How changes in a nanobody's loops affect its predicted grip on a ferredoxin subunit

The target is the ferredoxin subunit of nitrite reductase and ring-hydroxylating dioxygenase, from Gammaproteobacteria, and its sequence is: MQPPYVAVANAEDLEPGRFLKVEAEGRAFLIAMIGDDFYAVEDLCSHEDYPLSYGCLDGDRIKCSLHGSRFSLKTGEPLDEPADQPIATFAVVIDEGQIWIDPSRAMNAAD
The binder is a nanobody, numbered here straight along its chain, and its starting sequence is: QVQLVESGGGLVQAGGSLRLSCAASGRTSSIYIMGWFRQAPGKEREFVAAINLRSGRTYYADSVKGRFTISRDNAKNTVYLQMNSLKPEDTAVYYCAAGNVVNAVPDSRYYDYWGQGTQVTVSS

In silico complex, binder last:
Amino acid sequence: MQPPYVAVANAEDLEPGRFLKVEAEGRAFLIAMIGDDFYAVEDLCSHEDYPLSYGCLDGDRIKCSLHGSRFSLKTGEPLDEPADQPIATFAVVIDEGQIWIDPSRAMNAAD
Amino acid sequence: QVQLVESGGGLVQAGGSLRLSCAASGRTSSIYIMGWFRQAPGKEREFVAAINLRSGRTYYADSVKGRFTISRDNAKNTVYLQMNSLKPEDTAVYYCAAGNVVNAVPDSRYYDYWGQGTQVTVSS
Repeated sequence: MQPPYVAVANAEDLEPGRFLKVEAEGRAFLIAMIGDDFYAVEDLCSHEDYPLSYGCLDGDRIKCSLHGSRFSLKTGEPLDEPADQPIATFAVVIDEGQIWIDPSRAMNAAD
Repeated sequence: QVQLVESGGGLVQAGGSLRLSCAASGRTSSIYIMGWFRQAPGKEREFVAAINLRSGRTYYADSVKGRFTISRDNAKNTVYLQMNSLKPEDTAVYYCAAGNVVNAVPDSRYYDYWGQGTQVTVSS
């Protein structure tokens, strides 16, 4: 893969219904696999700047352990109070058994 | 390093059918998603349909679900768009597109390769 994409994990280390915490460019991200779909979000709850990796998956949503707010993995949108701001979502490429993300630009940056 | 060539466009009466083809050549091993966008005069380019070349999973815009079917022939590096029950509002230039981002299928920003476009005109 070409810049700005960065290899962050082996695809074999991720199974459906699970997520991995990965790091790129000094920032932490979650890579989740739901069925056959991959998602990448910043590992930071928008409500309290708390790592989402301490939370759990609820279908295609990630639930923050601090206050229980859920976010869509597809769009980053908050689904439950107290969160009212989206989390950043990132493009995912699977290439030669590796997971790559573009950490330089969020897909939902216009939010 | 990938070239996409569309074919199959033309003029058709409302209620009719057309089949578009898109043949990929070059370094096709780096392509994971192939699909179709369309652009009518004075409008923004919009997503129509796509297929994941590895899994065979298909994606459709709501406006075409039930009428259009995307399929693939991996041996020929070709995807097809079967368009049935065509309406005048389907009139547009249809562009084949390809890329390797797997989680942003309707977003044209994440397609690296584009065909020249083929005109589809649906008369009432």
Nothing here was measured in a laboratory: the structures are computed models, and each effect was called from how confident a structure prediction model was in the interface.

The first variant carried p.Asn103Phe, in the nanobody's third loop. This mutation yielded a binder that, compared with the starting design, was predicted to grip the target much less firmly. In the starting design, the side chain of Asn103 hydrogen-bonded to the target's backbone at Phe90 and Val92, and it also packed against the target's Ala91, Val92 and Met107. Phe103 could not be placed with confidence, so its own contacts are unknown. The likely reason is that a compact, polar amide gave way to a larger ring that cannot form hydrogen bonds. The starting design stayed the best design so far.

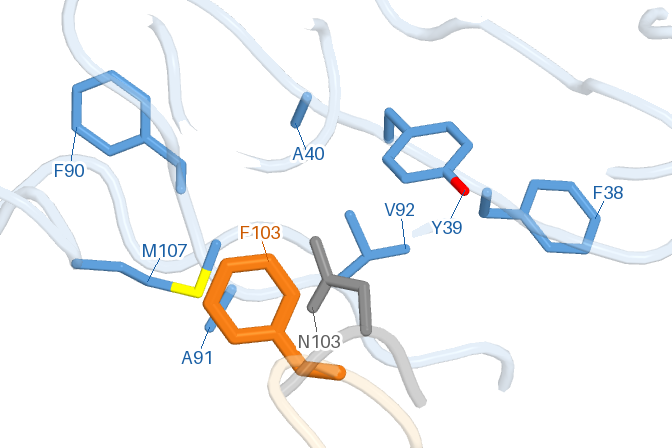
Close-up of p.Asn103Phe laid onto the earlier design's pose, with the old side chain in gray, the new one in orange and target residues including Phe90, Ala91, Val92 and Met107 in blue. In every panel, a dashed line is a polar contact in that particular model; the discussion ignores those that don't recur across predictions.

The next variant carried p.Tyr110Glu, near the end of the same loop. The mutation was predicted to render the binder far less sticky toward the target than the best design so far. Tyr110 had rested its ring against the target's Ala91 and Met107, two nonpolar side chains. The model gave no trustworthy position for Glu110. A plausible reading is that a charged side chain with no ring was a poor substitute in nonpolar surroundings. Tyr110 was kept.

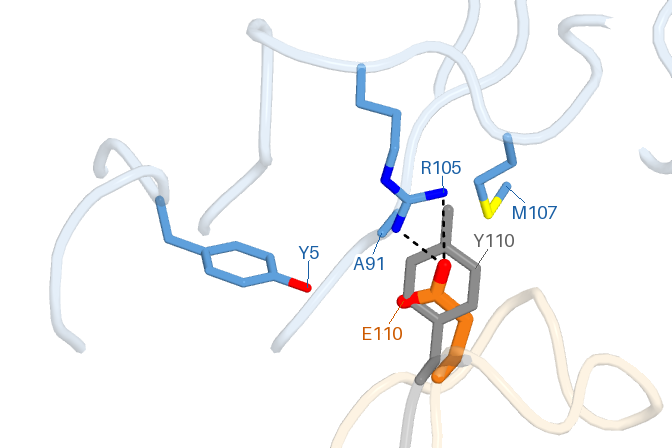
Close-up of p.Tyr110Glu, with the target's Tyr5, Ala91, Arg105 and Met107 drawn.

We then moved to the second loop, with p.Arg57Asn. Edited this way, the best design so far was predicted to bind the target about as strongly as before. Arg57 had formed a salt bridge with the target's Asp37, pairing a positive charge with a negative one. Asn57 carries no charge, but it still hydrogen-bonded to Asp37, and the binder's Tyr59 gained a hydrogen bond to that same aspartate. Those polar contacts may have made up for the lost charge pair. With no clear gain, the mutation was not carried forward, and Arg57 stayed.

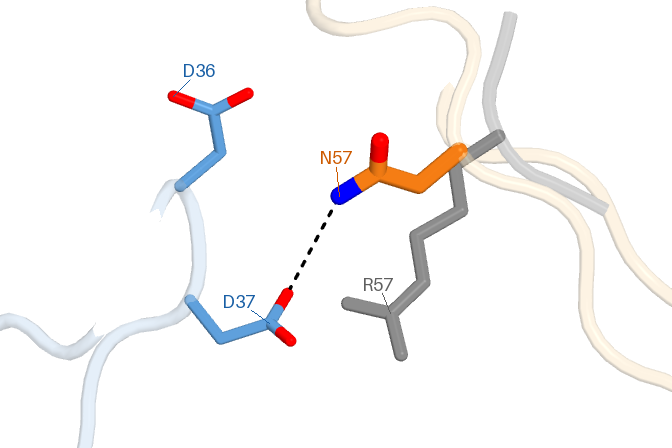
Close-up of p.Arg57Asn, with the target's Asp36 and Asp37 drawn.

Back in the third loop, a variant carried p.Asn103Met. It yielded a binder that, compared with the best design so far, was expected to grip the target much less firmly. The residue being replaced was again the asparagine that bonded to the backbone of Phe90 and Val92 while touching Ala91, Val92 and Met107. Methionine is flexible and nonpolar, and the model did not settle on a reliable place for it. It is longer than asparagine and lacks the amide, so it probably could not do the same job, even beside nonpolar target residues. Asn103 remained.

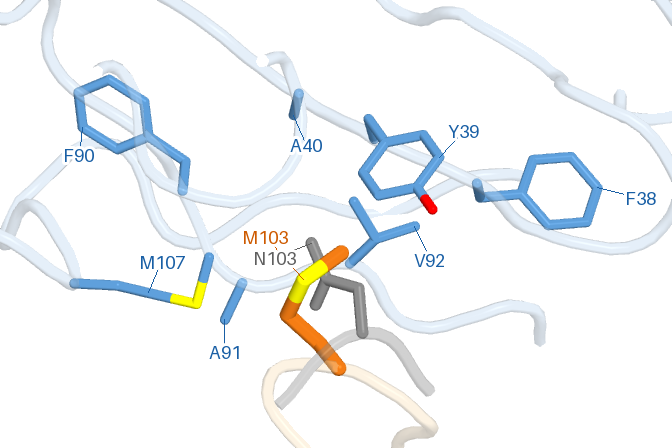
Close-up of p.Asn103Met laid onto the earlier design's pose, with target residues including Phe90, Ala91, Val92 and Met107 drawn.

In the first loop, a variant carried p.Ile31Leu. The mutation was predicted to render the binder stickier toward the target than the best design so far. The contacts do not readily explain this. Neither Ile31 nor Leu31 had a steady contact with the target, and the two side chains are the same size and equally nonpolar. Elsewhere, the binder's Val102 gained packing against the target's Phe38, while the neighboring Tyr32 lost its hydrogen bonds to Asp95 and to the backbone of Ile94, along with its packing on Ile94. The effect seems to be indirect, and its cause is unclear. Leu31 was carried forward into the new best design.

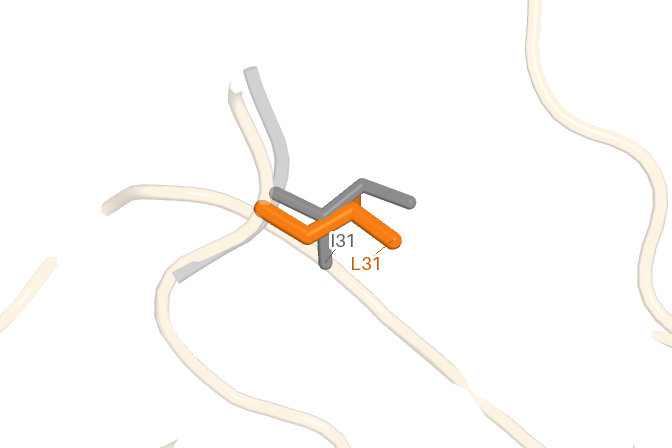
Close-up of p.Ile31Leu, where no target residue is close enough to be drawn.

On that background, the following variant carried p.Asn100Tyr, early in the third loop. With this mutation, the best design so far was predicted to bind the target more strongly. Asn100 had packed only against the target's Val93. Tyr100 kept that contact and added Met1, at the start of the target chain. In the same model, the binder's Arg109 gained a salt bridge with the target's Asp111. A reasonable inference is that the larger aromatic side chain covered more nonpolar surface than asparagine could. How much the new salt bridge contributed cannot be separated out. Tyr100 joined Leu31 in the best design so far.

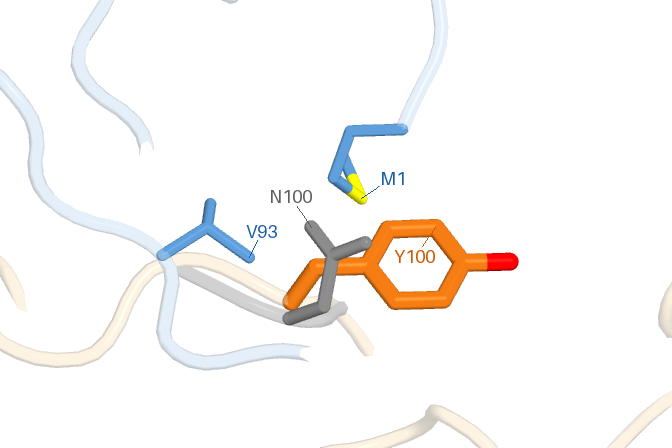
Close-up of p.Asn100Tyr, with the target's Met1 and Val93 drawn.

One position along, a variant carried p.Val101Ile. It yielded a binder that, compared with the best design so far, was predicted to grip the target much less firmly. The listed contacts do not account for so large a drop. Val101 had packed on the target's Ala91, and Ile101 still did. The binder's Tyr32 even regained packing on Ile94. Isoleucine is just one carbon larger than valine and equally nonpolar, so perhaps there was little room to spare here, but that is only a guess. Val101 was retained.

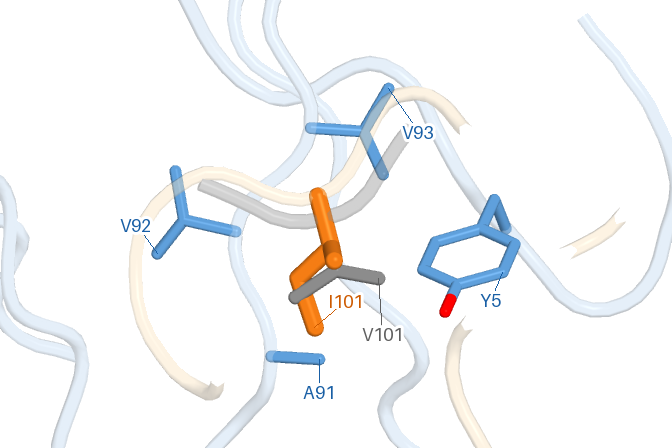
Close-up of p.Val101Ile, with the target's Tyr5, Ala91, Val92 and Val93 drawn.

The next residue in the loop was changed by p.Val102Phe. The mutation was predicted to render the binder far less sticky toward the target than the best design so far. Val102 had done two things: its side chain packed on the target's Phe38 and Val92, and its backbone hydrogen-bonded with the backbone of Val92. No dependable pose emerged for Phe102. Phenylalanine is nonpolar too, so lost greasiness is not the obvious problem; its greater bulk may be. Val102 stayed in place.

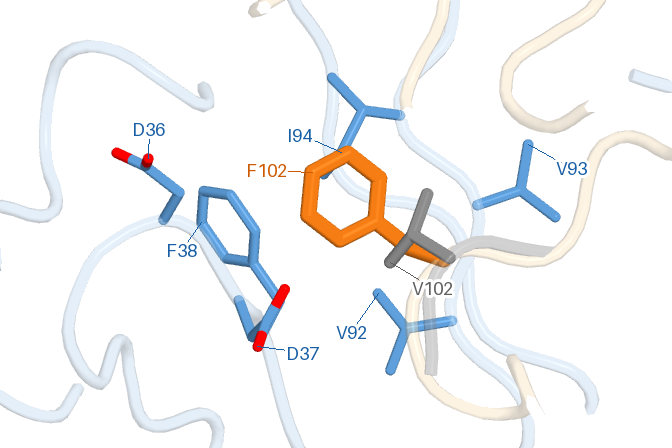
Close-up of p.Val102Phe, with target residues including Asp37, Phe38, Val92, Val93 and Ile94 drawn.

The same position was then given a charge, with p.Val102Glu. Edited this way, the best design so far was expected to bind the target much less strongly. Here the model did show the new residue. Glu102 kept the backbone-to-backbone hydrogen bond with Val92 and still lay against Val92, now with Val93 and Ile94 as well, but the contact with Phe38 was gone. The binder's Asn103 also lost its packing on Ala91. The likely trouble is a charged side chain, larger than valine, set among nonpolar target residues. Valine was kept again.

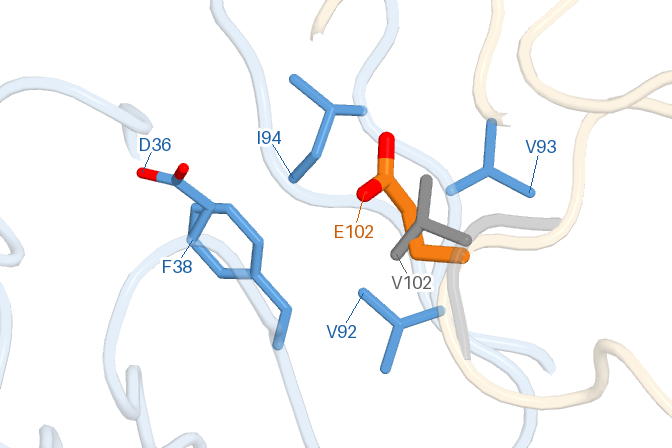
Close-up of p.Val102Glu, with the target's Asp36, Phe38, Val92, Val93 and Ile94 drawn.

Another variant returned to the neighboring asparagine with p.Asn103Tyr. It yielded a binder that, compared with the best design so far, was predicted to grip the target much less firmly. Asn103 still had the role it had in the starting design, bonding to the backbone of Phe90 and Val92 and packing on Ala91, Val92 and Met107. Tyrosine has a hydroxyl that can form hydrogen bonds, yet Tyr103 was not confidently positioned. Its ring is much larger than asparagine's side chain, which may be why it was no replacement. Asn103 was left alone.

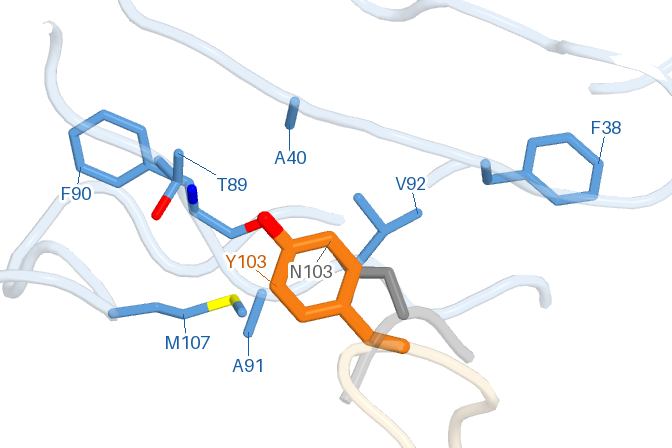
Close-up of p.Asn103Tyr laid onto the earlier design's pose, with target residues including Phe90, Ala91, Val92 and Met107 drawn.

At the far end of the loop, a variant carried p.Tyr110Lys. The mutation was predicted to render the binder far less sticky toward the target than the best design so far. Tyr110 had packed on Ala91 and Met107; Lys110 kept only Met107. Nearby, the binder's Arg109 lost its hydrogen bond to the backbone of Met107, and Asn103 lost its packing on that residue. Tyr59 did gain a hydrogen bond to Asp37, but this evidently did not compensate. As with glutamate, the probable cost was trading an aromatic ring for a charged chain. Tyr110 held its place.

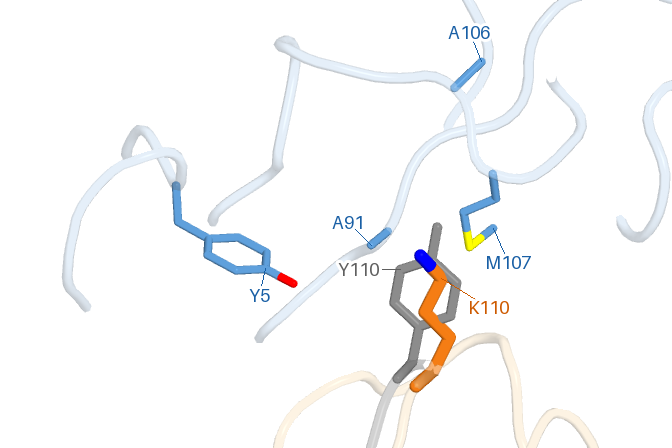
Close-up of p.Tyr110Lys, with the target's Tyr5, Ala91, Ala106 and Met107 drawn.

A branched nonpolar side chain came next, with p.Asn103Ile. Edited this way, the best design so far was predicted to bind the target much less strongly. Isoleucine can pack, but its side chain has nothing to offer the backbone of Phe90 and Val92, where Asn103 had formed its hydrogen bonds. The model left the placement of Ile103 uncertain. Losing those polar contacts is a sensible explanation, with the bulkier shape perhaps adding to it. The asparagine was kept.

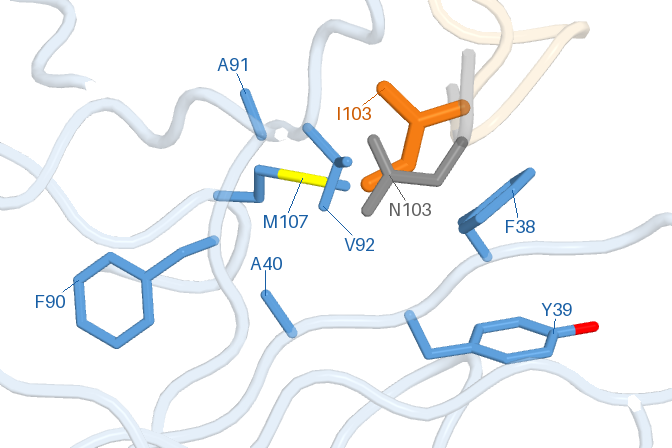
Close-up of p.Asn103Ile laid onto the earlier design's pose, with target residues including Phe90, Ala91, Val92 and Met107 drawn.

The other long, positively charged residue was tried at the loop's end, with p.Tyr110Arg. It yielded a binder that, compared with the best design so far, was expected to grip the target much less firmly. Arg110 still lay against Met107 but no longer touched Ala91, and the adjacent Arg109 again lost its hydrogen bond to the backbone of Met107. The pattern resembled that of lysine, and the same inference fits: a charged, non-aromatic chain did not replace tyrosine's ring. Tyr110 was retained.

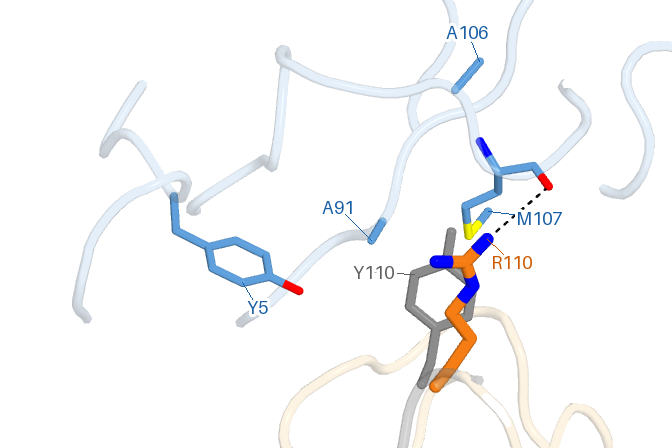
Close-up of p.Tyr110Arg, with the target's Tyr5, Ala91, Ala106 and Met107 drawn.

In the middle of the loop, a variant carried p.Ala104Pro. The mutation was predicted to render the binder far less sticky toward the target than the best design so far. Ala104 had made only slight contact with the target's Met107, so there was little direct contact to lose. Pro104 had no reliable pose. Proline restricts the backbone, and a likely explanation is that it disturbed the loop's shape, and with it the neighbors that do touch the target. Ala104 stayed.

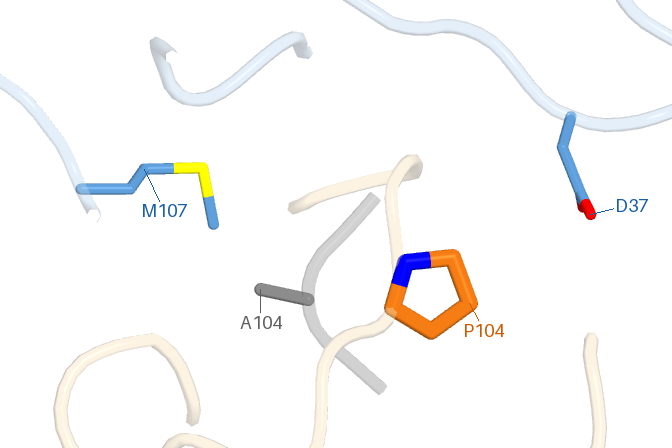
Close-up of p.Ala104Pro, with the target's Asp37 and Met107 drawn.

The closest chemical relative of asparagine was tested with p.Asn103Gln. Edited this way, the best design so far was predicted to bind the target much less strongly. Glutamine has the same amide group as asparagine on a side chain one carbon longer. Even so, Gln103 could not be confidently placed against the strand and loop that Asn103 had contacted. Having an amide was therefore not enough; its reach probably matters too. Asn103 was kept once more.

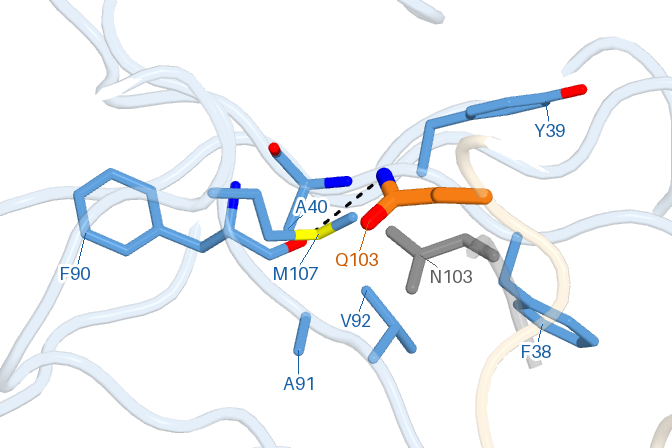
Close-up of p.Asn103Gln laid onto the earlier design's pose, with target residues including Phe90, Ala91, Val92 and Met107 drawn.

The last variant carried p.Arg109His. It yielded a binder that, compared with the best design so far, was predicted to grip the target less firmly. Arg109 had hydrogen-bonded to the backbone of Met107 and formed a salt bridge with Asp111, despite sitting near the target's Arg105, which has the same charge. His109 had no steady contact with the target at all. Histidine is shorter and usually carries little positive charge at neutral pH, so it probably could not keep up either interaction. Arg109 stayed.

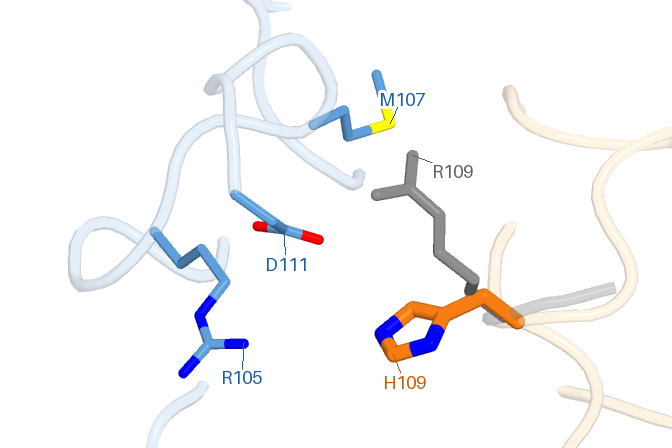
Close-up of p.Arg109His, with the target's Arg105, Met107 and Asp111 drawn.

The best design overall was therefore the starting nanobody with p.Ile31Leu/p.Asn100Tyr. It was predicted to bind far more strongly than the starting design, though the model was only moderately confident in its interface. Its sequence is: QVQLVESGGGLVQAGGSLRLSCAASGRTSSLYIMGWFRQAPGKEREFVAAINLRSGRTYYADSVKGRFTISRDNAKNTVYLQMNSLKPEDTAVYYCAAGYVVNAVPDSRYYDYWGQGTQVTVSS

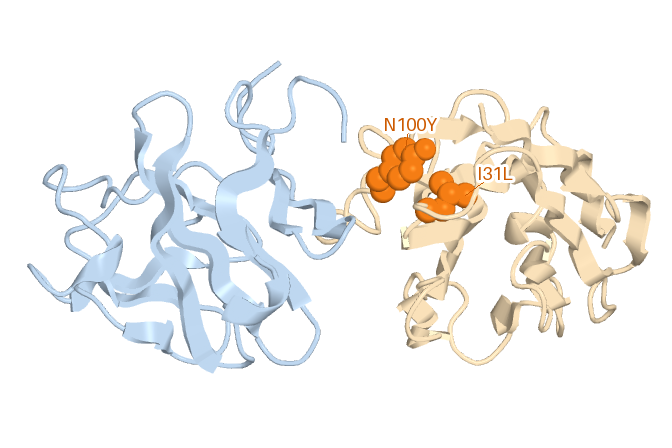
The whole final complex, with the target in pale blue, the binder in pale orange and the side chains that differ from the start shown as orange spheres.

What, then, does this target seem to want from a binder? The predictions favor a third loop that lies along the target's Val92 and Val93 and reaches the loops around Ala91 and Met107. At position 103 they favor asparagine, whose compact amide bonds to the target's backbone; larger side chains, whether nonpolar, aromatic or amide-bearing, all fared much worse. At 110 they favor the aromatic ring of tyrosine over either kind of charge. At 101 and 102 they favor valine, small and nonpolar: one extra carbon was costly at 101, and both an aromatic ring and an acid were costly at 102.

Position 100 benefited from a large aromatic side chain that could reach Met1 as well as Val93. Position 109 favors arginine over histidine, with Met107's backbone and Asp111 as its partners. Position 57 is more forgiving, since arginine and asparagine both engaged Asp37 with about the same predicted result. Leucine at 31 helped for reasons the contacts do not reveal, so it is a weaker guide to other designs. The predictions advise against proline at 104, and against added bulk or charge where the middle of the third loop meets the target's nonpolar surface.